The target is a predicted transcriptional regulator from Eubacteriales, or possibly one domain of it.

Target sequence: MNFDSKIPIYLQLHNHFQKLILSGELAPGMPIPSFRKIASEAQVNTNTVQRAMISLVHEGLVGKETGKGYSVIKDQEKIMYRRQELVQYTTKQFLHAMKALGYDRQQIIEVVFQYSNDNSDYGFENRIPTKGKLAER

The binder is a 118-residue nanobody, starting as: EVQLQASGGGLVQPGGSLRLSCAASGIIFALLTMSWYRQAPGKQREVVATITLFGNTKYQDSVEGRFTISRDMAKNTVYLQMNSLKPEDTAVYFCNAIFPFAGDKQYWGQGTQVTVSS

Structure prediction before any mutation:
């Protein structure tokens, strides 16, 4: 993992596992490898892995069972709820930043549509500007 | 069923280059640690390069600086770019996957022959 020096390493590990869990790639109830195995795979010390895993437990995505290591929680509804919370938070932060730059609702929708729309040949924005296909239509 | 399909071997002159590919199916690629092994005639199979599930790379000393392991998450494929090839690189190359979330269960692909000779 190529860590960003501007962000604490344990938080980058946290975010990596969070993404795997919330995307469904790491299934509910799946055991997490030992801290030593993760530390070897990520080339970090075990204290960093422990800190990341404690943070995932605090978020409620990972559980610890006595006599067994850590595992993804089995409650899929809780995972889906956490995913929705992150989507809402991320969307709120995005909208706030765009409004601070002077974008109104219509302009924000058009920007999102433009950047989410793909032209199979080239960079689509520079050749054929994409007009919004959104709610006002 | 998990399958690892290795390809890209061939005959090349010393100093030449080859790129090996290994496509994985039947398992979630993002959860795999992938390695390339090689086995020369009469020798034991040895690890050449590894890319961990976090994207960290490790190399055998004899190939470091000449070989590069990489992966394409969209194609579920790991690559080994082999530059500055030497006769001692001649071997059958094998793709290996480890699934750390299931006790390091291993999967092996079929080998692809790399031959370096003048």
């Amino acid at each position: 993992m190529n860590f960003d020096s501007k962000i604490p390493i344990y938080l980058q590990l946290h975010n990596h596992f969070q993404k795997l869990i919330l995307s469904g790639e790491l299934a509910p109830g799946m055991p997490i490898p030992s801290f030593r195995k993760i530390a070897s795979e990520a080339q970090v010390n075990t204290n960093t892995v422990q800190r990341a895993m404690i943070s995932l437990v605090h978020e409620g995505l990972v559980g610890k069972e006595t006599g067994k290591g850590y595992s993804v929680i089995k409650d899929q509804e809780k995972i889906m709820y956490r995913r929705q919370e992150l989507v809402q938070y991320t969307t709120k932060q995005f909208l706030h930043a765009m409004k601070a730059l002077g974008y109104d609702r219509q302009q924000i929708i058009e920007v999102v549509f433009q950047y989410s729309n793909d032209n199979s040949d080239y960079g689509f924005e520079n050749r054929i500007p994409t007009k919004g296909k959104l709610a006002e239509r | 069923e998990v399958q690892l399909q290795a390809s890209g071997g061939g005959l090349v002159q010393p100093g030449g280059s080859l790129r090996l590919s290994c496509a994985a199916s039947g398992i979630i690629f993002a959860l795999l640690t992938m390695s390339w092994y090689r086995q020369a005639p009469g020798k034991q199979r040895e690890v050449v390069a590894t890319i961990t599930l976090f994207g960290n790379t490790k190399y055998q000393d004899s190939v470091e600086g000449r070989f590069t392991i990489s992966r394409d998450m969209a194609k579920n494929t790991v690559y080994l770019q082999m530059n500055s090839l030497k006769p001692e690189d001649t071997a059958v190359y094998f793709c290996n996957a480890i699934f750390p979330f299931a006790g390091d269960k291993q999967y092996w692909g079929q080998g692809t022959q790399v031959t370096v000779s003048s």

The site spans helices and loops, mixing nonpolar target residues such as L13, F17, L20, L26 and I38 with polar ones such as K37, E41 and Q43. Numbering runs sequentially along each chain, without an antibody scheme. Nothing here is measured: all structures and outcomes are predicted. Each candidate makes substitutions in the current lead, the best binder so far.

## Candidate 1: L53I

Q: Binder L53, in CDR2, hydrogen-bonds through its backbone to target E41. Does predicted binding survive L53I intact?

A: No, it is predicted to weaken, and the starting design stays. The backbone bond persists, but the pose shifts. Binder N56 gains a hydrogen bond to the target's E41 backbone while losing its bond to Q43 and its contact with A42, and binder T33 stops resting against E41. Isoleucine branches closer to the backbone, which may nudge the loop.

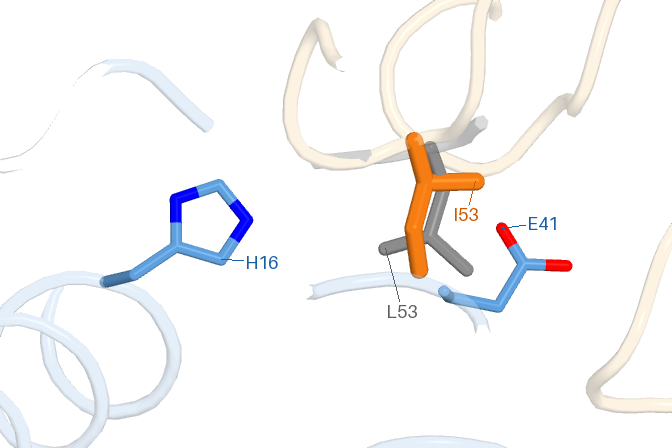
L53I near target H16 and E41, with the old side chain gray, the new one orange and target residues blue. The close-ups each come from a single predicted structure, whose polar contacts are dashed; the description keeps to bonds found in a majority of the models.

## Candidate 2: N56T, F101I, D104W

Q: Binder N56 touches target M1, A42 and Q43; F101 lies against target F17, L26, M30 and P33; D104 forms a salt bridge with target K37. Are N56T, F101I and D104W likely to make the binder stickier?

A: No, it is predicted to be far less sticky, and the set is dropped. No reliable pose emerges. Losing an aromatic ring or a charge pair could hurt, but the effects cannot be separated.

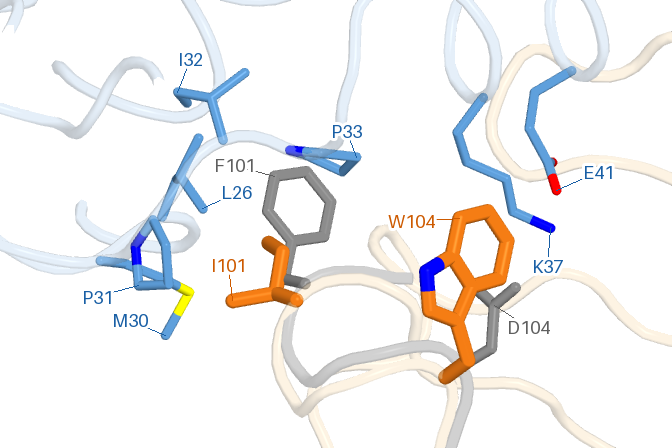
F101I and D104W laid onto the earlier pose, with target L26, M30, P31, I32, P33, K37 and E41.

## Candidate 3: F99A

Q: Binder F99, in CDR3, has no consistent contact with the target. In your view, does F99A improve predicted binding?

A: No, it makes predicted binding far worse, so F99 stays. The binder's placement becomes uncertain. Direct contacts do not explain this; the ring may support the shape of CDR3.

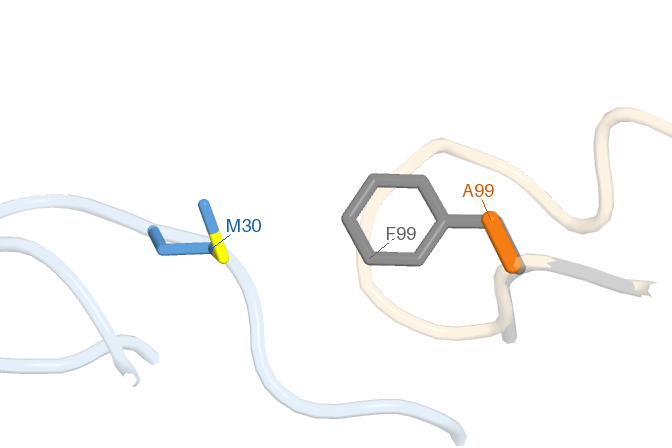
F99A laid onto the earlier pose, with target M30.

## Candidate 4: F54M, K58R, D104Y

Q: Binder F54 nestles among target M1, L13, H16, F17, I38, E41 and A42; K58 grazes target S40 and Q43; D104 pairs with target K37. Does modelled binding survive F54M, K58R and D104Y intact?

A: No, modelled binding weakens greatly, and none is kept. No dependable pose is found. The lost ring and lost negative charge are both plausible causes, though neither is isolated.

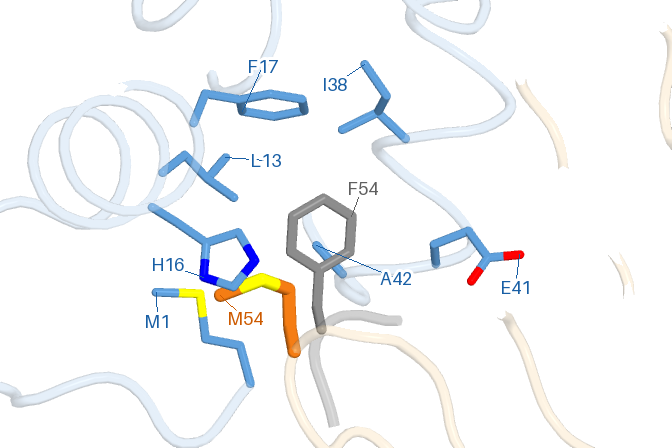
F54M laid onto the earlier pose, with target M1, L13, H16, F17, I38, E41 and A42.

## Candidate 5: A30G

Q: Binder A30, in CDR1, only brushes target L20 and E25. Is A30G likely to make the binder stickier?

A: No, it is expected to be far less sticky, so A30 remains. The complex has no clear arrangement. Such light contacts hardly explain the loss; glycine's flexibility may unsettle CDR1.

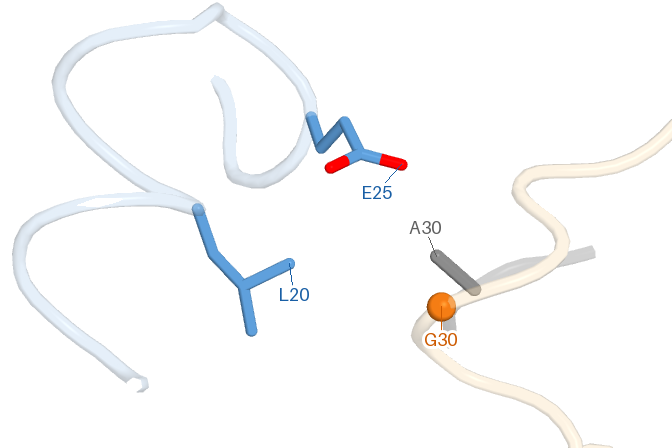
A30G with target L20 and E25.

## Candidate 6: P100I

Q: Binder P100, in CDR3, rests against target K37. Would you expect P100I to make the binder stick better?

A: Yes, predicted binding improves, and this becomes the current lead. I100 reaches target P33 and E41 as well as K37, and binder L53 now leans on E41. Isoleucine probably covers more nonpolar surface, including the carbon stems of the charged side chains.

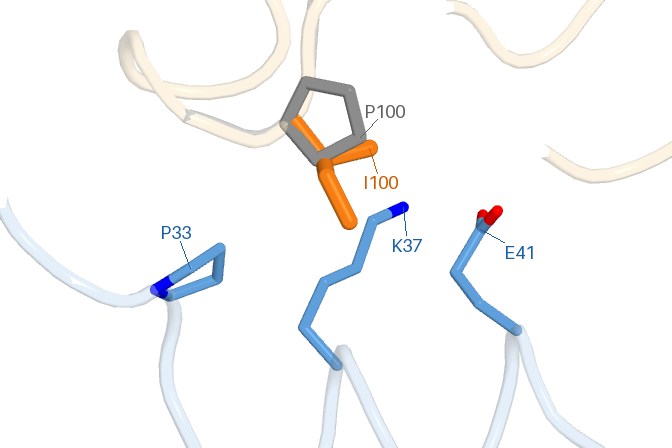
P100I with target P33, K37 and E41.

## Candidate 7: T57S

Q: Binder T57, in CDR2, makes glancing contact with target Q43. Does predicted binding survive T57S intact?

A: Yes, it is predicted to be about the same, and the current lead keeps T57. Serine grazes Q43 too, suggesting that threonine's extra methyl group contributes little.

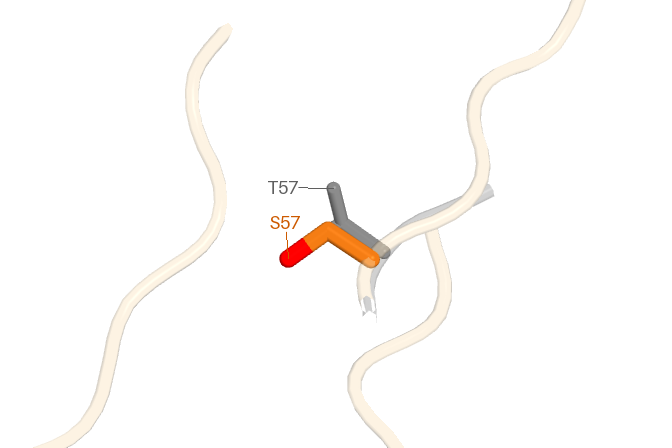
T57S, with no target residue close enough to be drawn.

## Candidate 8: F54G

Q: Binder F54, in CDR2, fills the pocket around target L13, F17 and I38, and shares a backbone hydrogen bond with target M1. Is F54G likely to make the binder stickier?

A: No, it is predicted to be far less sticky, and F54 stays. The binder can no longer be placed reliably. Glycine presumably leaves the pocket empty and may also loosen the loop.

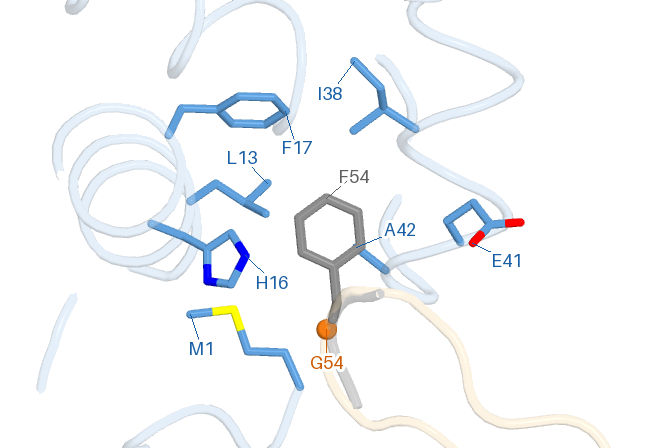
F54G laid onto the earlier pose, with target M1, L13, H16, F17, I38, E41 and A42.

## Candidate 9: N56V

Q: Binder N56, in CDR2, hydrogen-bonds to target Q43 and the M1 backbone, and sits against A42 and Q43. What is your view: does N56V improve predicted binding?

A: Yes, predicted binding improves, and V56 joins I100 in the current lead. Valine gives up those hydrogen bonds but still meets A42 and Q43. Binder L53 gains a backbone hydrogen bond to target H16, and binder K58 settles against Q43, while binder F54 loses its packing with M1. Exposed hydrogen bonds compete with water, so a compact nonpolar group that lets the loop resettle may be worth more.

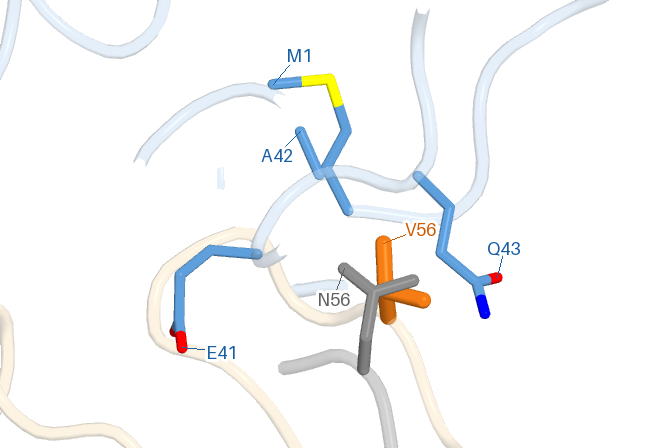
N56V with target M1, E41, A42 and Q43.

## Candidate 10: L31A, T33H, G55H

Q: In the binder's CDR1, L31 meets target L20 and L26, and T33 hydrogen-bonds to target E41; in CDR2, G55 skims target N2. Does computed binding survive L31A, T33H and G55H intact?

A: No, computed binding weakens greatly, and the set is dropped. A31 has no lasting contact, whereas H33 keeps the bond to E41 and H55 brushes target M1. Binder F54 regains M1, and binder K58 loses target Q43. Uncovering the target's leucines is a plausible cause, but either histidine could contribute.

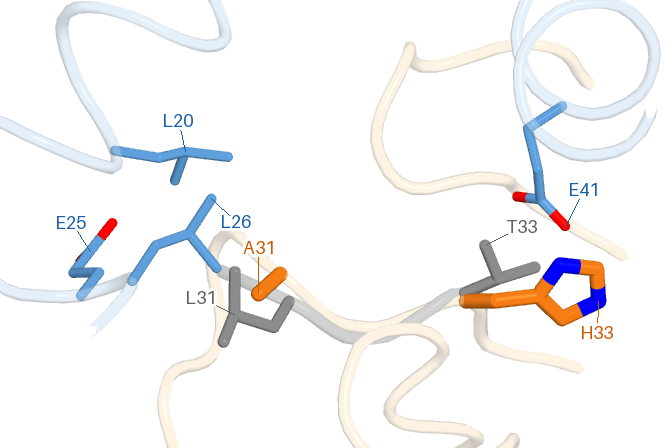
L31A and T33H with target L20, E25, L26 and E41.

## Candidate 11: L53I, I98D, F99H

Q: Binder L53 bonds through its backbone to target H16 and leans on target E41, while I98 and F99 in CDR3 make no persistent target contact. Are L53I, I98D and F99H likely to make the binder stickier?

A: Yes, it is predicted to be stickier, and all three enter the current lead. D98 forms a salt bridge with target K37, although it lies near the like charge of E41. The I53 backbone bonds to H16 and E41, H99 has no regular contact, and binder F101 loses target M30. The salt bridge is an attractive explanation, especially as L53I alone fares worse in the starting design, but no candidate isolates it.

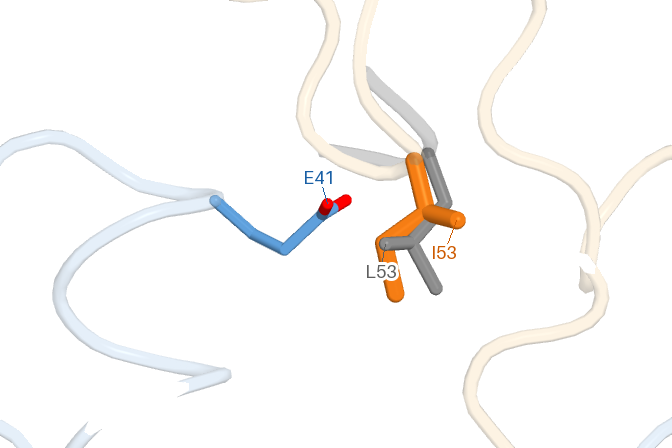
L53I with target E41.

## Candidate 12: F54L

Q: Binder F54 is surrounded by target M1, L13, H16, F17, I38, E41 and A42. Would you expect F54L to make the binder stick better?

A: No, predicted binding is far worse, so F54 is retained. No trustworthy pose results. Since leucine fares badly just as glycine does, nonpolar character alone seems insufficient; the pocket probably needs the ring's size and flat shape.

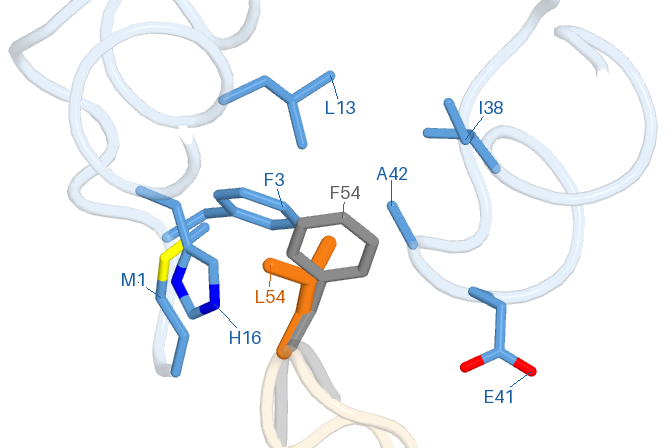
F54L laid onto the earlier pose, with target M1, F3, L13, H16, I38, E41 and A42.

## Candidate 13: L31I

Q: Binder L31 lies against target L20 and L26. Does predicted binding survive L31I intact?

A: Yes, it is predicted to hold roughly level, and the current lead keeps L31. Isoleucine retains L20 but loses L26. Binder G55 gains a backbone hydrogen bond with target M1, and binder F101 regains target M30, so gains and losses may cancel.

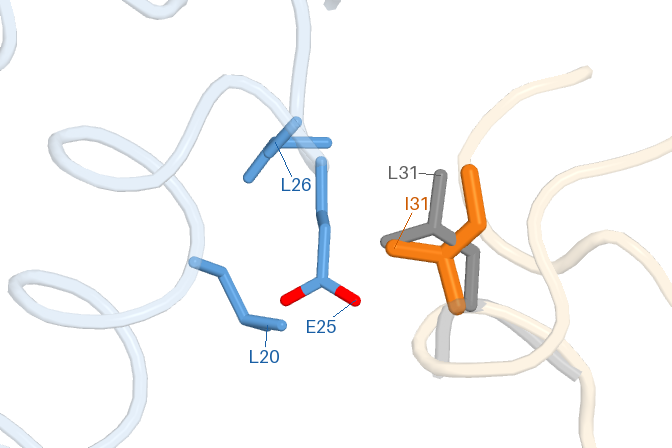
L31I with target L20, E25 and L26.

## Candidate 14: G55A

Q: Binder G55 has no sustained target contact in the current lead. Is G55A likely to make the binder stickier?

A: No, predicted binding is about unchanged, and G55 stays. Alanine reaches target M1, but a small contact with the end of the chain apparently adds little.

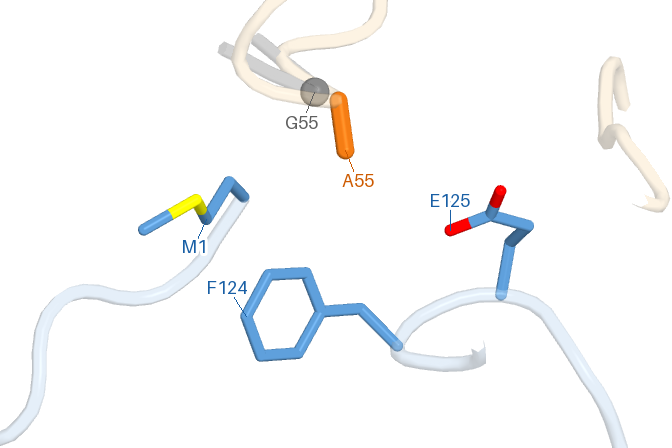
G55A with target M1, F124 and E125.

## Candidate 15: L31F

Q: Binder L31 meets the nonpolar patch of target L20 and L26. In your view, does L31F improve modelled binding?

A: No, it makes modelled binding far worse and is dropped. The pose becomes uncertain. Because isoleucine is tolerated, the likely problem is that the larger, rigid ring does not fit.

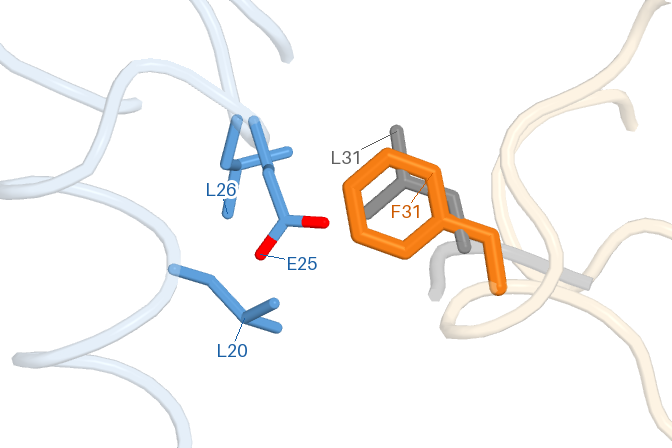
L31F with target L20, E25 and L26.

## Candidate 16: T52N, I53T, G55L

Q: In the binder's CDR2, T52 touches target E41 and hydrogen-bonds to its backbone, I53 bonds through its own backbone to target H16 and E41, and G55 has no stable contact. Does predicted binding survive T52N, I53T and G55L intact?

A: No, it is predicted to weaken greatly, and the current lead stands. No convincing pose appears. These substitutions flank binder F54 and may distort the loop presenting it, but their individual roles are unknown.

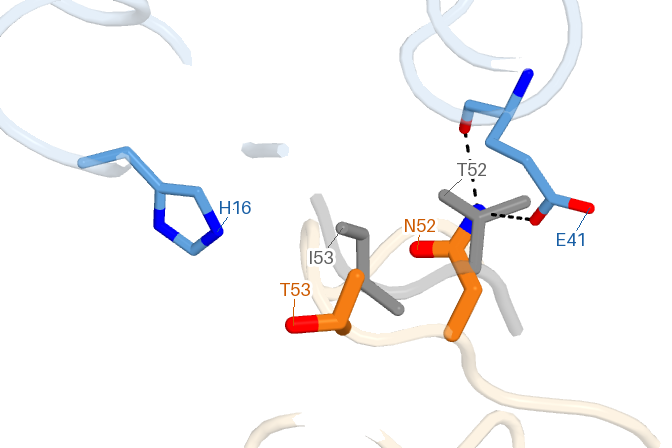
T52N and I53T with target H16 and E41.

## Candidate 17: I53N, V56Q, D98V

Q: Binder I53 bonds to target H16 and E41, V56 rests on target A42 and Q43, and D98 pairs with target K37. Would you expect I53N, V56Q and D98V to make the binder stick better?

A: No, predicted binding is far worse, and none is kept. The binder adopts a different pose, where N53 only grazes target H16, L20 and E25, and neither Q56 nor V98 holds a contact. A more polar CDR2 and the lost salt bridge may both contribute.

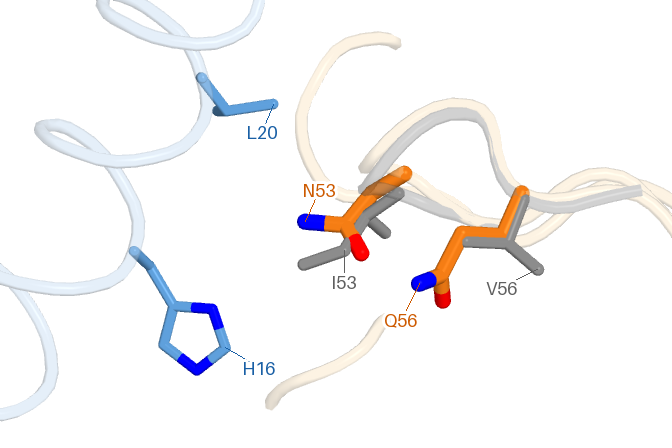
I53N and V56Q with target H16 and L20, the old binder laid onto the new pose.

## What the predictions favor

The best design is candidate 11, carrying L53I, N56V, I98D, F99H and P100I. It is predicted to bind far better than the starting design, and its interface is modelled with confidence.

Final sequence: EVQLQASGGGLVQPGGSLRLSCAASGIIFALLTMSWYRQAPGKQREVVATITIFGVTKYQDSVEGRFTISRDMAKNTVYLQMNSLKPEDTAVYFCNADHIFAGDKQYWGQGTQVTVSS

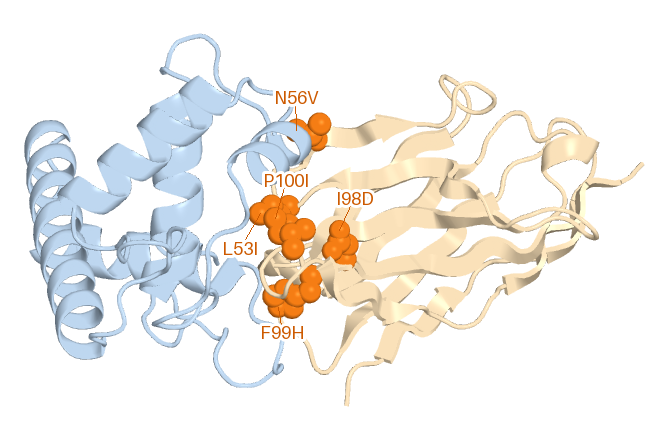
The whole final complex, with the target pale blue, the binder pale orange and side chains that differ from the start as orange spheres.

The predictions favor phenylalanine at binder position 54, filling the pocket around target L13, H16, F17 and I38. Around it they favor medium-sized aliphatic side chains: leucine or isoleucine at 31 against target L20, valine at 56 against target A42 and Q43, and isoleucine at 100 across target P33, K37 and E41. Binder F101 covers target F17, L26 and P33, though it is never varied alone.

In the favored design, binder T33, T52 and the I53 backbone hydrogen-bond to target E41, while binder D98 and D104 offer negative charges to target K37. The separate worth of these polar contacts is untested.

The predictions argue against shrinking binder F54, putting phenylalanine at 31, or trimming A30 to glycine or F99 to alanine, even though those last two hardly meet the target. Histidine at 99 is compatible with the best design, so a ring there may support the loop. Small changes such as G55A and T57S are tolerated but bring no clear predicted gain.